# Substitutions in a nanobody directed at a DUF2493 protein

The target was a DUF2493 domain-containing protein from Lentisphaerota.

Target sequence, possibly a single domain of the protein: MKLGITGSRSITQFDFMPYFMMKDKDFRAFCRKHGLGRRKITKVISGGARGIDSIAFQTAASVGIRNQQFLPDRKIFPGKLVLKAFQERNMQIVDHCDILLAIWDGKSHGTKNTLAYARKVNKPAFLIRITRYNSLM

Starting nanobody, numbered sequentially along the chain: QVQLQESGGGLVQAGGSLRLSCAASGNTSGISIMGWYRQAPGKEREFVAGIASTVTDYADSVKGRFTISRDNAKNTVYLQMNSLKPEDTAVYYCAAFSWLTNPVYWGQGTQVTVSS

Structure prediction before any mutation:
Amino acid sequence: MKLGITGSRSITQFDFMPYFMMKDKDFRAFCRKHGLGRRKITKVISGGARGIDSIAFQTAASVGIRNQQFLPDRKIFPGKLVLKAFQERNMQIVDHCDILLAIWDGKSHGTKNTLAYARKVNKPAFLIRITRYNSLM
Amino acid sequence: QVQLQESGGGLVQAGGSLRLSCAASGNTSGISIMGWYRQAPGKEREFVAGIASTVTDYADSVKGRFTISRDNAKNTVYLQMNSLKPEDTAVYYCAAFSWLTNPVYWGQGTQVTVSS
Repeated sequence: MKLGITGSRSITQFDFMPYFMMKDKDFRAFCRKHGLGRRKITKVISGGARGIDSIAFQTAASVGIRNQQFLPDRKIFPGKLVLKAFQERNMQIVDHCDILLAIWDGKSHGTKNTLAYARKVNKPAFLIRITRYNSLM
Repeated sequence: QVQLQESGGGLVQAGGSLRLSCAASGNTSGISIMGWYRQAPGKEREFVAGIASTVTDYADSVKGRFTISRDNAKNTVYLQMNSLKPEDTAVYYCAAFSWLTNPVYWGQGTQVTVSS
């Protein structure tokens, strides 16, 4: 299955391995509830932001899971067009995944808005809320 | 992959009009931006016009004379070029950005020649 990633730029440490390897019991139960319990993760889809996006990309690369990352070439197109493409990025991640994994600090608007969009389009979204004192290594 | 096919170039007298077309085919679902660049002999390639969703942008040298539009059903963008000047003579390249598949895709280019 294709796993979409969204998360706060402020989170600099997170262990994706339990989720990418389908070993986290709560995430497995969530996937099973949505008919994805027998599916392996074959692709990770994330944005190009720092924080959660970077950690997810690096972790997927380290274990040989295919990954896609939104990395606009700002030298080619004017900033006005690039900004519009960035504003639509999160919807495209949700639209192209089977399940969304969200790692949220409880404050970032980008992650909140992506979760709201996932609900609107009935995309399964698994939320992990991280406080500034609760880093999962 | 995305393939871009350009058409509509040619020779036109100053003050005339041309309409360029660029049809995208292949894995087009991730295309976020489409646009036009041009390159005159001995000059650097320059941005002409672009469209992302409903947002458009133009080089100052073509504002008011050129109009970009998109037909989403045909995955095609158009460049309507009016009031053409000899300075508009160049090879015009279609470009598309797709975040899902890979970096910017380019067409082969179409020659536009504006005679005085």

All structures and effects on binding described here were computed, and none has been tested by experiment.

## Candidate 1: A52V+W99R+N102G

The binder's Ala52, in CDR2, lay against target Leu81 and Lys84. In CDR3, Trp99 touched target Ile45, Phe70 and Ile93 and hydrogen-bonded to Gln92, while Asn102 had no steady partner.

Predicted binding was reduced, and the starting design remained the incumbent. The candidate could not be placed reliably on the target, so no contacts were available to explain the loss.

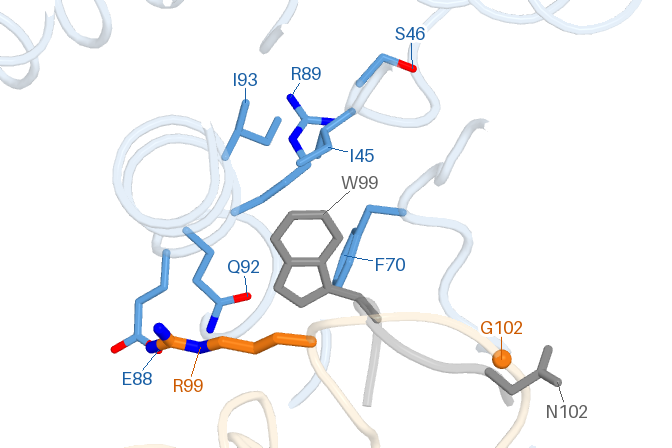
W99R and N102G are overlaid on the earlier pose near target Phe70, Arg89 and Gln92, with old side chains gray, new ones orange and target residues blue. Each close-up shows one of several predicted models, with close polar atoms joined by dashes; a bond that most other predictions lack is treated as absent in the text.

## Candidate 2: G50D+W99M+V104I

Gly50 in the binder's CDR2 grazed target Leu81. Trp99 occupied its largely hydrophobic site by target Phe70, and Val104 in CDR3 touched target Ile76 and Phe77.

The calculation strongly disfavored this combination and gave no dependable pose. A carboxylate beside a leucine may have been costly, but the three effects could not be separated.

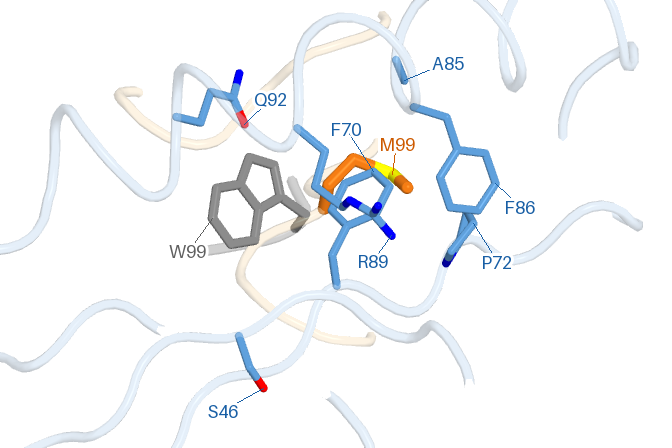
W99M is overlaid on the earlier pose among target Phe70, Phe86, Arg89 and Gln92.

## Candidate 3: F97T+W99R+V104S

All three substitutions replaced hydrophobic CDR3 residues with polar ones. The binder's Phe97 had rested against target Phe70, Leu71, Pro72 and Phe77, Trp99 against the patch around target Phe70 and Gln92, and Val104 against target Ile76 and Phe77.

Predicted binding was improved, and this candidate became the incumbent.

The nanobody shifted on the target. Its Thr97 and Ser32 both hydrogen-bonded to target Asp73, and Ser104 touched target Ile76. Arg99 lay along target Phe70 and Arg89, paired backbone to backbone with target Leu71, and hydrogen-bonded to target Gln92 and the Ala85 backbone. The backbone bond from binder Leu100 to target Gln68 was lost. The new polar network probably outweighed the packing given up, although no single substitution could take the credit. W99R had also appeared in candidate 1, so it was no guarantee of a predicted gain.

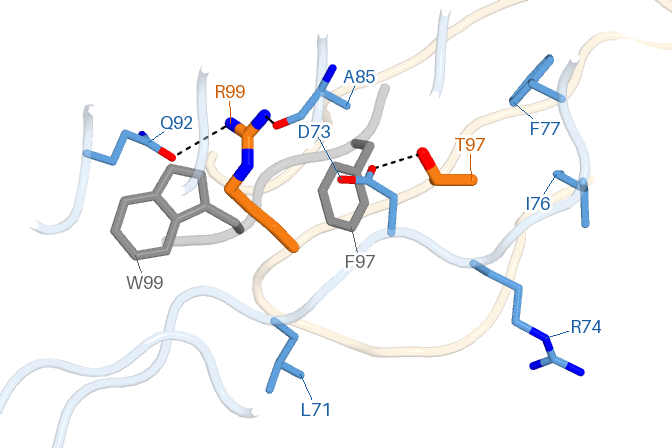
W99R and F97T are shown with target Leu71, Asp73, Phe77, Ala85 and Gln92.

## Candidate 4: N102G

In the incumbent, Asn102 of CDR3 only brushed target Arg74.

Its replacement was predicted to impair binding severely, and no trustworthy pose emerged. So faint a contact did not explain the result. Glycine may have altered the conformations available to the loop, an effect that would depend on the surrounding sequence.

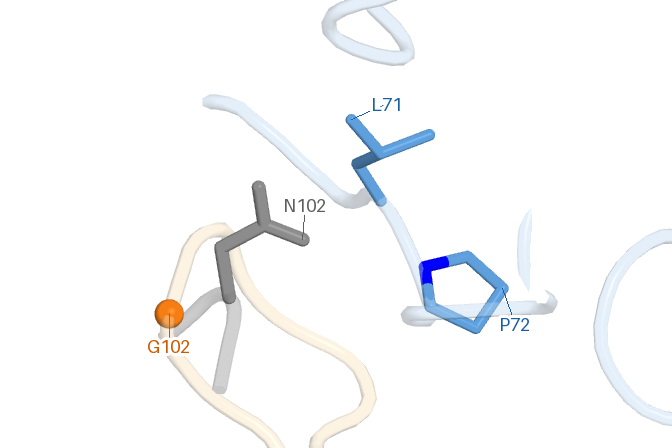
N102G is shown near target Leu71 and Pro72.

## Candidate 5: A52L

The methyl group of binder Ala52 faced Leu81 and Lys84 on a target helix.

The leucine variant was a better predicted binder and was carried forward.

Leu52 reached along the helix to target Lys84, Ala85 and Glu88. Elsewhere, binder Arg99 gained a salt bridge with target Asp73 and Ser104 met target Arg74, while a few packing contacts disappeared. Lysine and glutamate have nonpolar stems beneath their charged tips, and leucine probably covered these stems and the alanine between them more fully.

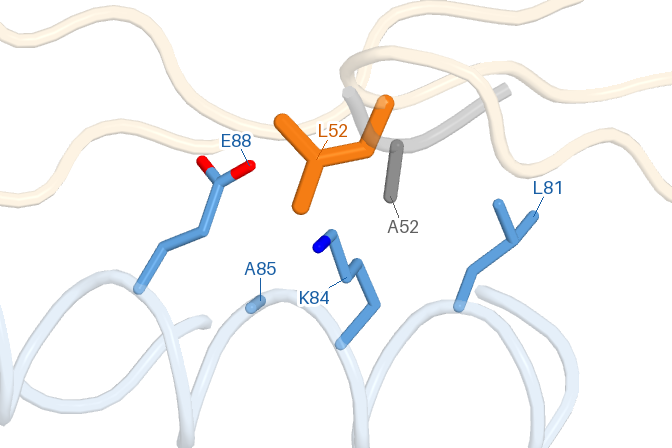
A52L is shown against target Leu81, Lys84, Ala85 and Glu88.

## Candidate 6: L52V+T97F+S104D

The binder's Leu52 covered the target helix, Thr97 hydrogen-bonded to target Asp73 amid Arg74, Ile76 and Phe77, and Ser104 touched target Arg74.

This candidate was a far poorer predicted binder, and its placement was uncertain. Phenylalanine could not supply the threonine's hydroxyl, and valine had less reach than leucine. Any attraction between the new aspartate and target Arg74 apparently failed to compensate.

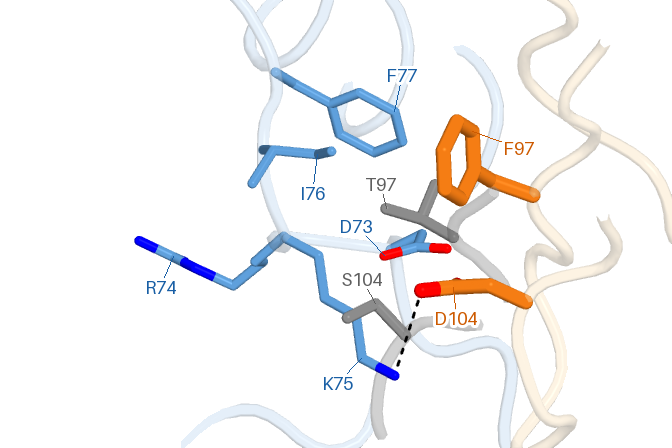
T97F and S104D are shown beside the target loop from Asp73 to Phe77.

## Candidate 7: L52V+T97Y+R99W

Binder Leu52 and Thr97, which contacted the target helix and Asp73 respectively, were changed together with Arg99. That arginine formed salt bridges with target Asp73 and Glu88, alongside its hydrogen bonds.

Predicted binding was greatly reduced.

Val52 no longer reached target Glu88. Tyr97 hydrogen-bonded to the backbone of target Leu71 instead of to Asp73, and Trp99 merely rested against target Phe70 and Gln92. Binder Ser32 also lost its bond to target Asp73. The aromatic rings found surfaces to touch, but these seemed a poor exchange for the polar network.

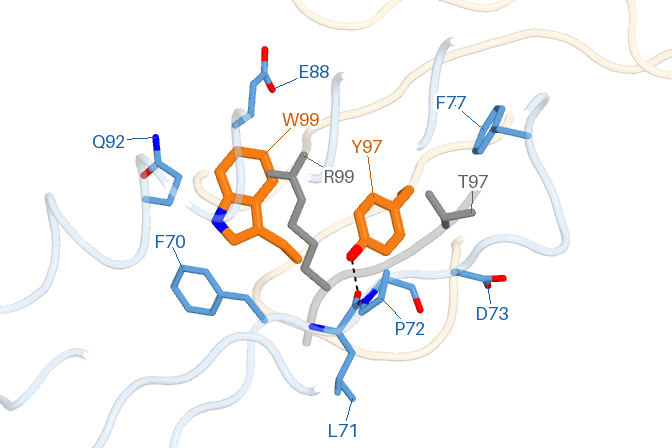
R99W and T97Y are shown with target Phe70, Leu71, Asp73, Glu88 and Gln92.

## Candidate 8: T54S

Thr54 in the binder's CDR2 made no consistent contact with the target.

Predicted binding was essentially unchanged, and the incumbent was retained. Ser54 likewise had no partner, so the missing methyl group probably mattered little. A hydrogen bond from binder Ser53 to target Glu88 appeared without evident benefit.

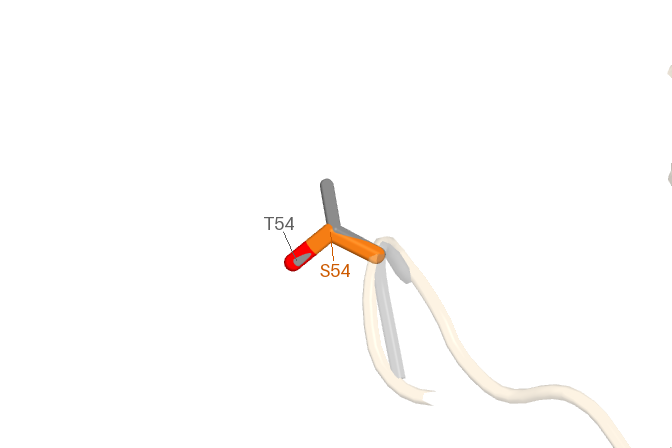
T54S is shown with no target residue close enough to draw.

## Candidate 9: S32N+I33T+L100F

In CDR1, binder Ser32 hydrogen-bonded to target Asp73, and Ile33 sat against target Phe77, Leu81 and Ala85. Leu100 in CDR3 touched target Phe70.

Together, these substitutions were expected to hurt binding considerably.

Asn32 only skimmed target Ala85 and Glu88, and Phe100 stayed on target Phe70. Thr33 took over the bond to target Asp73 but lost target Ala85, while binder Arg99 lost its salt bridge to that aspartate. Likely costs were a more polar residue in a hydrophobic site and the disturbed arginine.

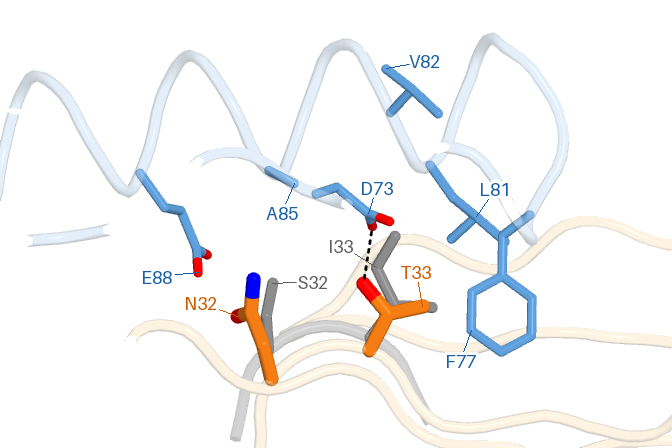
I33T and S32N are shown with target Asp73, Phe77, Leu81, Ala85 and Glu88.

## Candidate 10: I33L+G35Y+L100Y

The binder's Ile33 adjoined target Phe77, Leu81 and Ala85, nearby Gly35 lightly touched target Phe77, and Leu100 met target Phe70.

The candidate was heavily disfavored by the calculation and had no well-defined position on the target. A tyrosine in place of glycine may have crowded target Phe77, but this substitution was not tested alone.

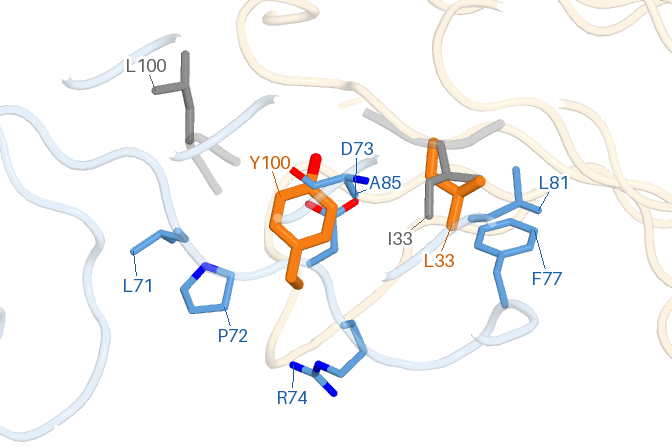
L100Y and I33L are overlaid on the earlier pose near target Leu71, Asp73, Phe77 and Leu81.

## Candidate 11: D57F

Asp57 in the binder's CDR2 lay against target Lys80 and Leu81.

Phenylalanine here was predicted to impair binding. The ring added a contact with target Pro78, but binder Val55 and the Thr56 backbone both lost their hold on target Lys80. Removing a negative charge near that lysine may have cost more than the extra packing returned.

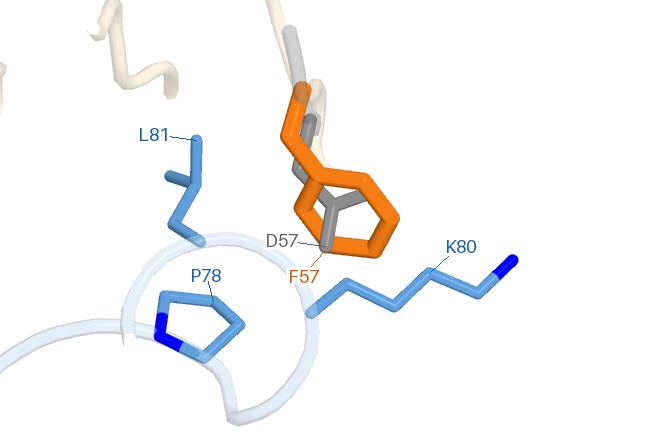
D57F is shown with target Pro78, Lys80 and Leu81.

## Candidate 12: S32G+G35T+L52G

Binder Ser32 supplied a hydrogen bond to target Asp73, Gly35 grazed target Phe77, and Leu52 spanned target Lys84, Ala85 and Glu88.

Predicted binding was sharply reduced, with no reliable model of the complex. The glycines removed both a hydroxyl and a packing surface, and either loss could have contributed, as could the added bulk at position 35.

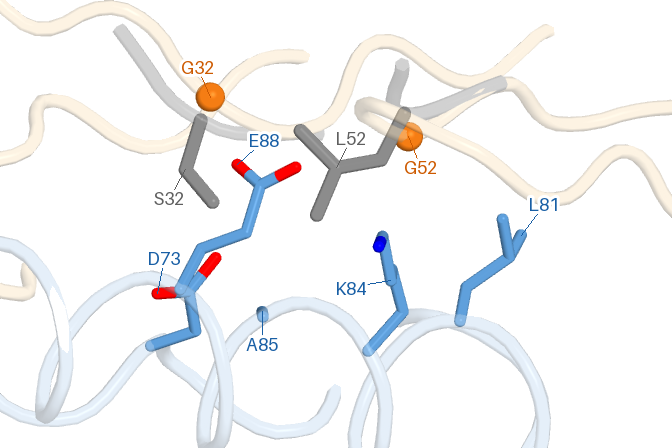
L52G and S32G are overlaid on the earlier pose with target Asp73, Lys84, Ala85 and Glu88.

## Candidate 13: L52F+T97A+P103A

The binder's Leu52 lay on the target helix, Thr97 bonded to target Asp73, and Pro103 in CDR3 touched target Arg74.

This set was expected to hurt binding badly, and the pose was unresolved. Alanine could not preserve the hydrogen bond at position 97, and phenylalanine may have fitted the helix less well than leucine.

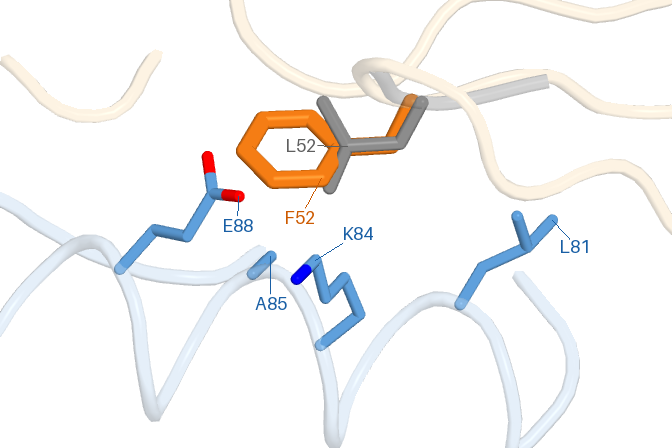
L52F is shown beside target Leu81, Lys84, Ala85 and Glu88.

## Candidate 14: S104Y

The small side chain of binder Ser104 contacted target Arg74.

The tyrosine variant was a poorer predicted binder. Tyr104 touched both Arg74 and Ile76 of the target, but the binder's framework residue Trp106 lost its own contact with that isoleucine. The large ring may simply have displaced a useful neighbor.

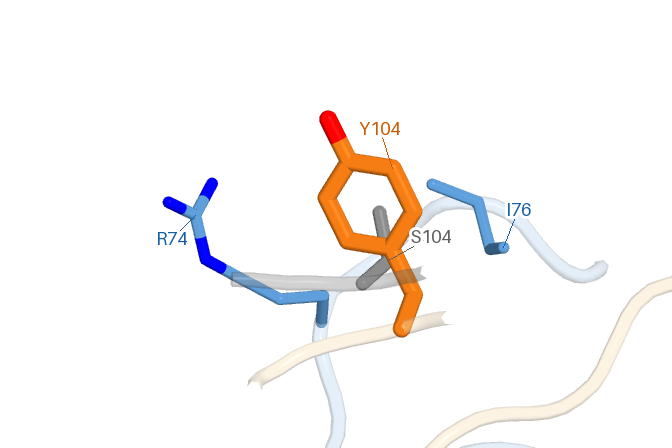
S104Y is shown with target Arg74 and Ile76.

## Candidate 15: L52K+D57Y+N102A

Binder Leu52 faced target Lys84, Ala85 and Glu88, and Asp57 faced target Lys80 and Leu81. Asn102 had no persistent contact.

The calculation disfavored the candidate by a wide margin and could not settle on a pose. Adding a positive charge and removing a negative one beside two target lysines was a plausible cause.

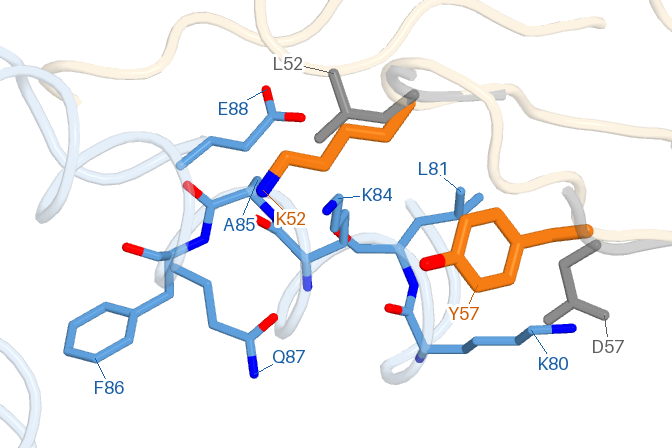
D57Y and L52K are overlaid on the earlier pose along the target helix bearing Lys80, Lys84 and Glu88.

## Candidate 16: D57E+N102G+P103A

The binder's Asp57 touched target Lys80 and Leu81. In CDR3, Asn102 lacked a steady partner, and Pro103 rested against target Arg74.

Predicted binding was improved, and all three substitutions passed into the new incumbent.

Glu57 kept the negative charge and extended its contacts to target Pro78. The Gly102 backbone hydrogen-bonded to target Arg74, which Ala103 only brushed. Binder Ser104 regained target Ile76, while Leu100 left target Phe70. N102G alone had been strongly disfavored in candidate 4, so its effect evidently depended on context. Removing the adjacent proline may have let the loop turn toward the arginine, although the contribution of Glu57 could not be separated.

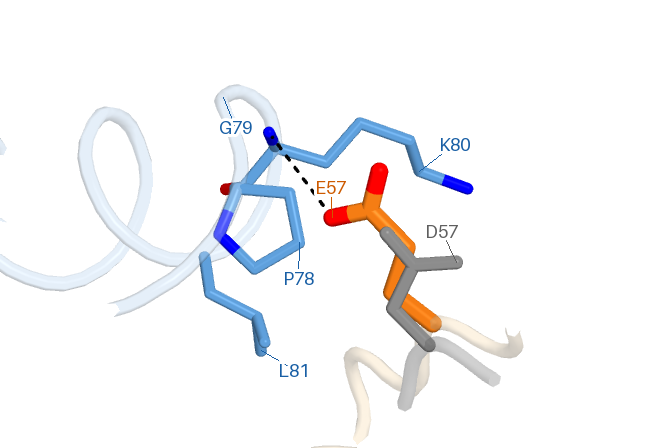
D57E is shown with target Pro78, Gly79, Lys80 and Leu81.

## Candidate 17: T56I+R99N+T101Q

Binder Thr56 in CDR2 and Thr101 in CDR3 made only glancing contacts, with target Lys80 and Leu71 respectively. Arg99 bridged target Asp73 and Glu88.

The combination was predicted to impair binding, and the incumbent stood.

Ile56 had no steady contact, and Gln101 remained marginal. Asn99 kept the backbone pairing with target Leu71 and the bond to target Gln92, but being short and neutral, it formed no salt bridges. Binder Ser32 and Thr97 also lost their bonds to target Asp73, suggesting that the arginine had helped organize this network.

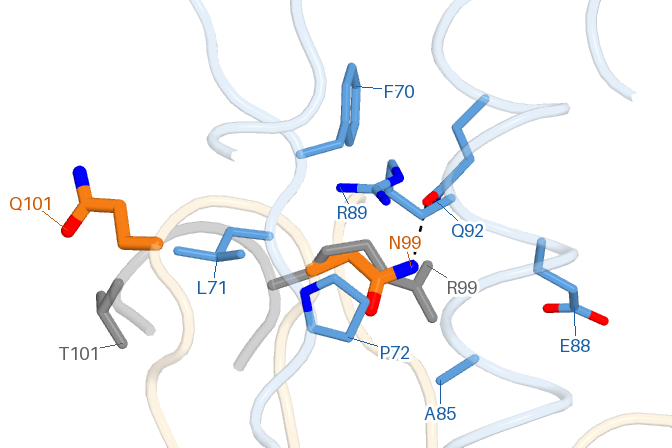
R99N and T101Q are shown with target Phe70, Leu71, Glu88, Arg89 and Gln92.

## The resulting design

Candidate 16 was the best overall, carrying A52L+D57E+F97T+W99R+N102G+P103A+V104S. It was a far better predicted binder than the starting nanobody, although its modeled interface was only moderately confident.

Final sequence: QVQLQESGGGLVQAGGSLRLSCAASGNTSGISIMGWYRQAPGKEREFVAGILSTVTEYADSVKGRFTISRDNAKNTVYLQMNSLKPEDTAVYYCAATSRLTGASYWGQGTQVTVSS

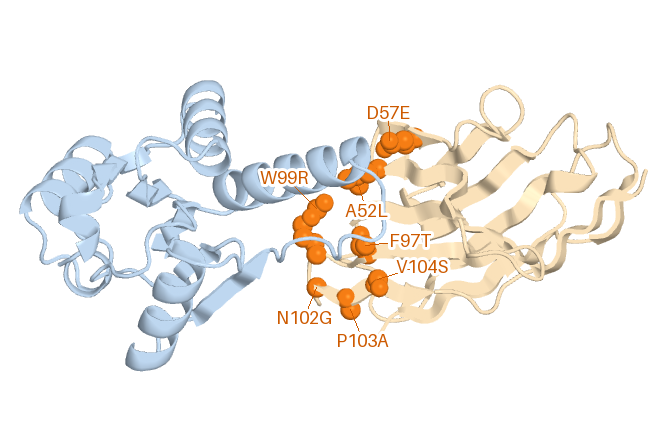
The final complex is shown with the target in pale blue, the binder in pale orange and the side chains that differ from the start as orange spheres.

## What the predictions favored for this target

The predictions favored a polar network centered on target Asp73. The binder supplied small hydroxyl-bearing side chains at positions 32 and 97, and a long, positively charged arginine at 99 that also reached target Glu88 and Gln92. Every candidate that replaced one of these residues was disfavored, though always in company with other substitutions.

Nonpolar contacts flanked this network. Binder Ile33, Tyr37, Phe47 and Ala95 gathered around target Phe77, and Trp106 met target Ile76. Along the target helix, the calculation preferred leucine to alanine at binder position 52 and an acidic residue at 57, near target Lys80. In CDR3, a small residue suited position 104, and glycine at 102 was favored only together with Ala103 and Glu57.

The changes to avoid, on these predictions, were aromatic rings at binder positions 57 and 104, combinations that enlarged Gly35, and any that stripped target Asp73 of its partners. Larger side chains often touched more of the target, yet predicted binding fell when their neighbors' contacts were lost in the exchange.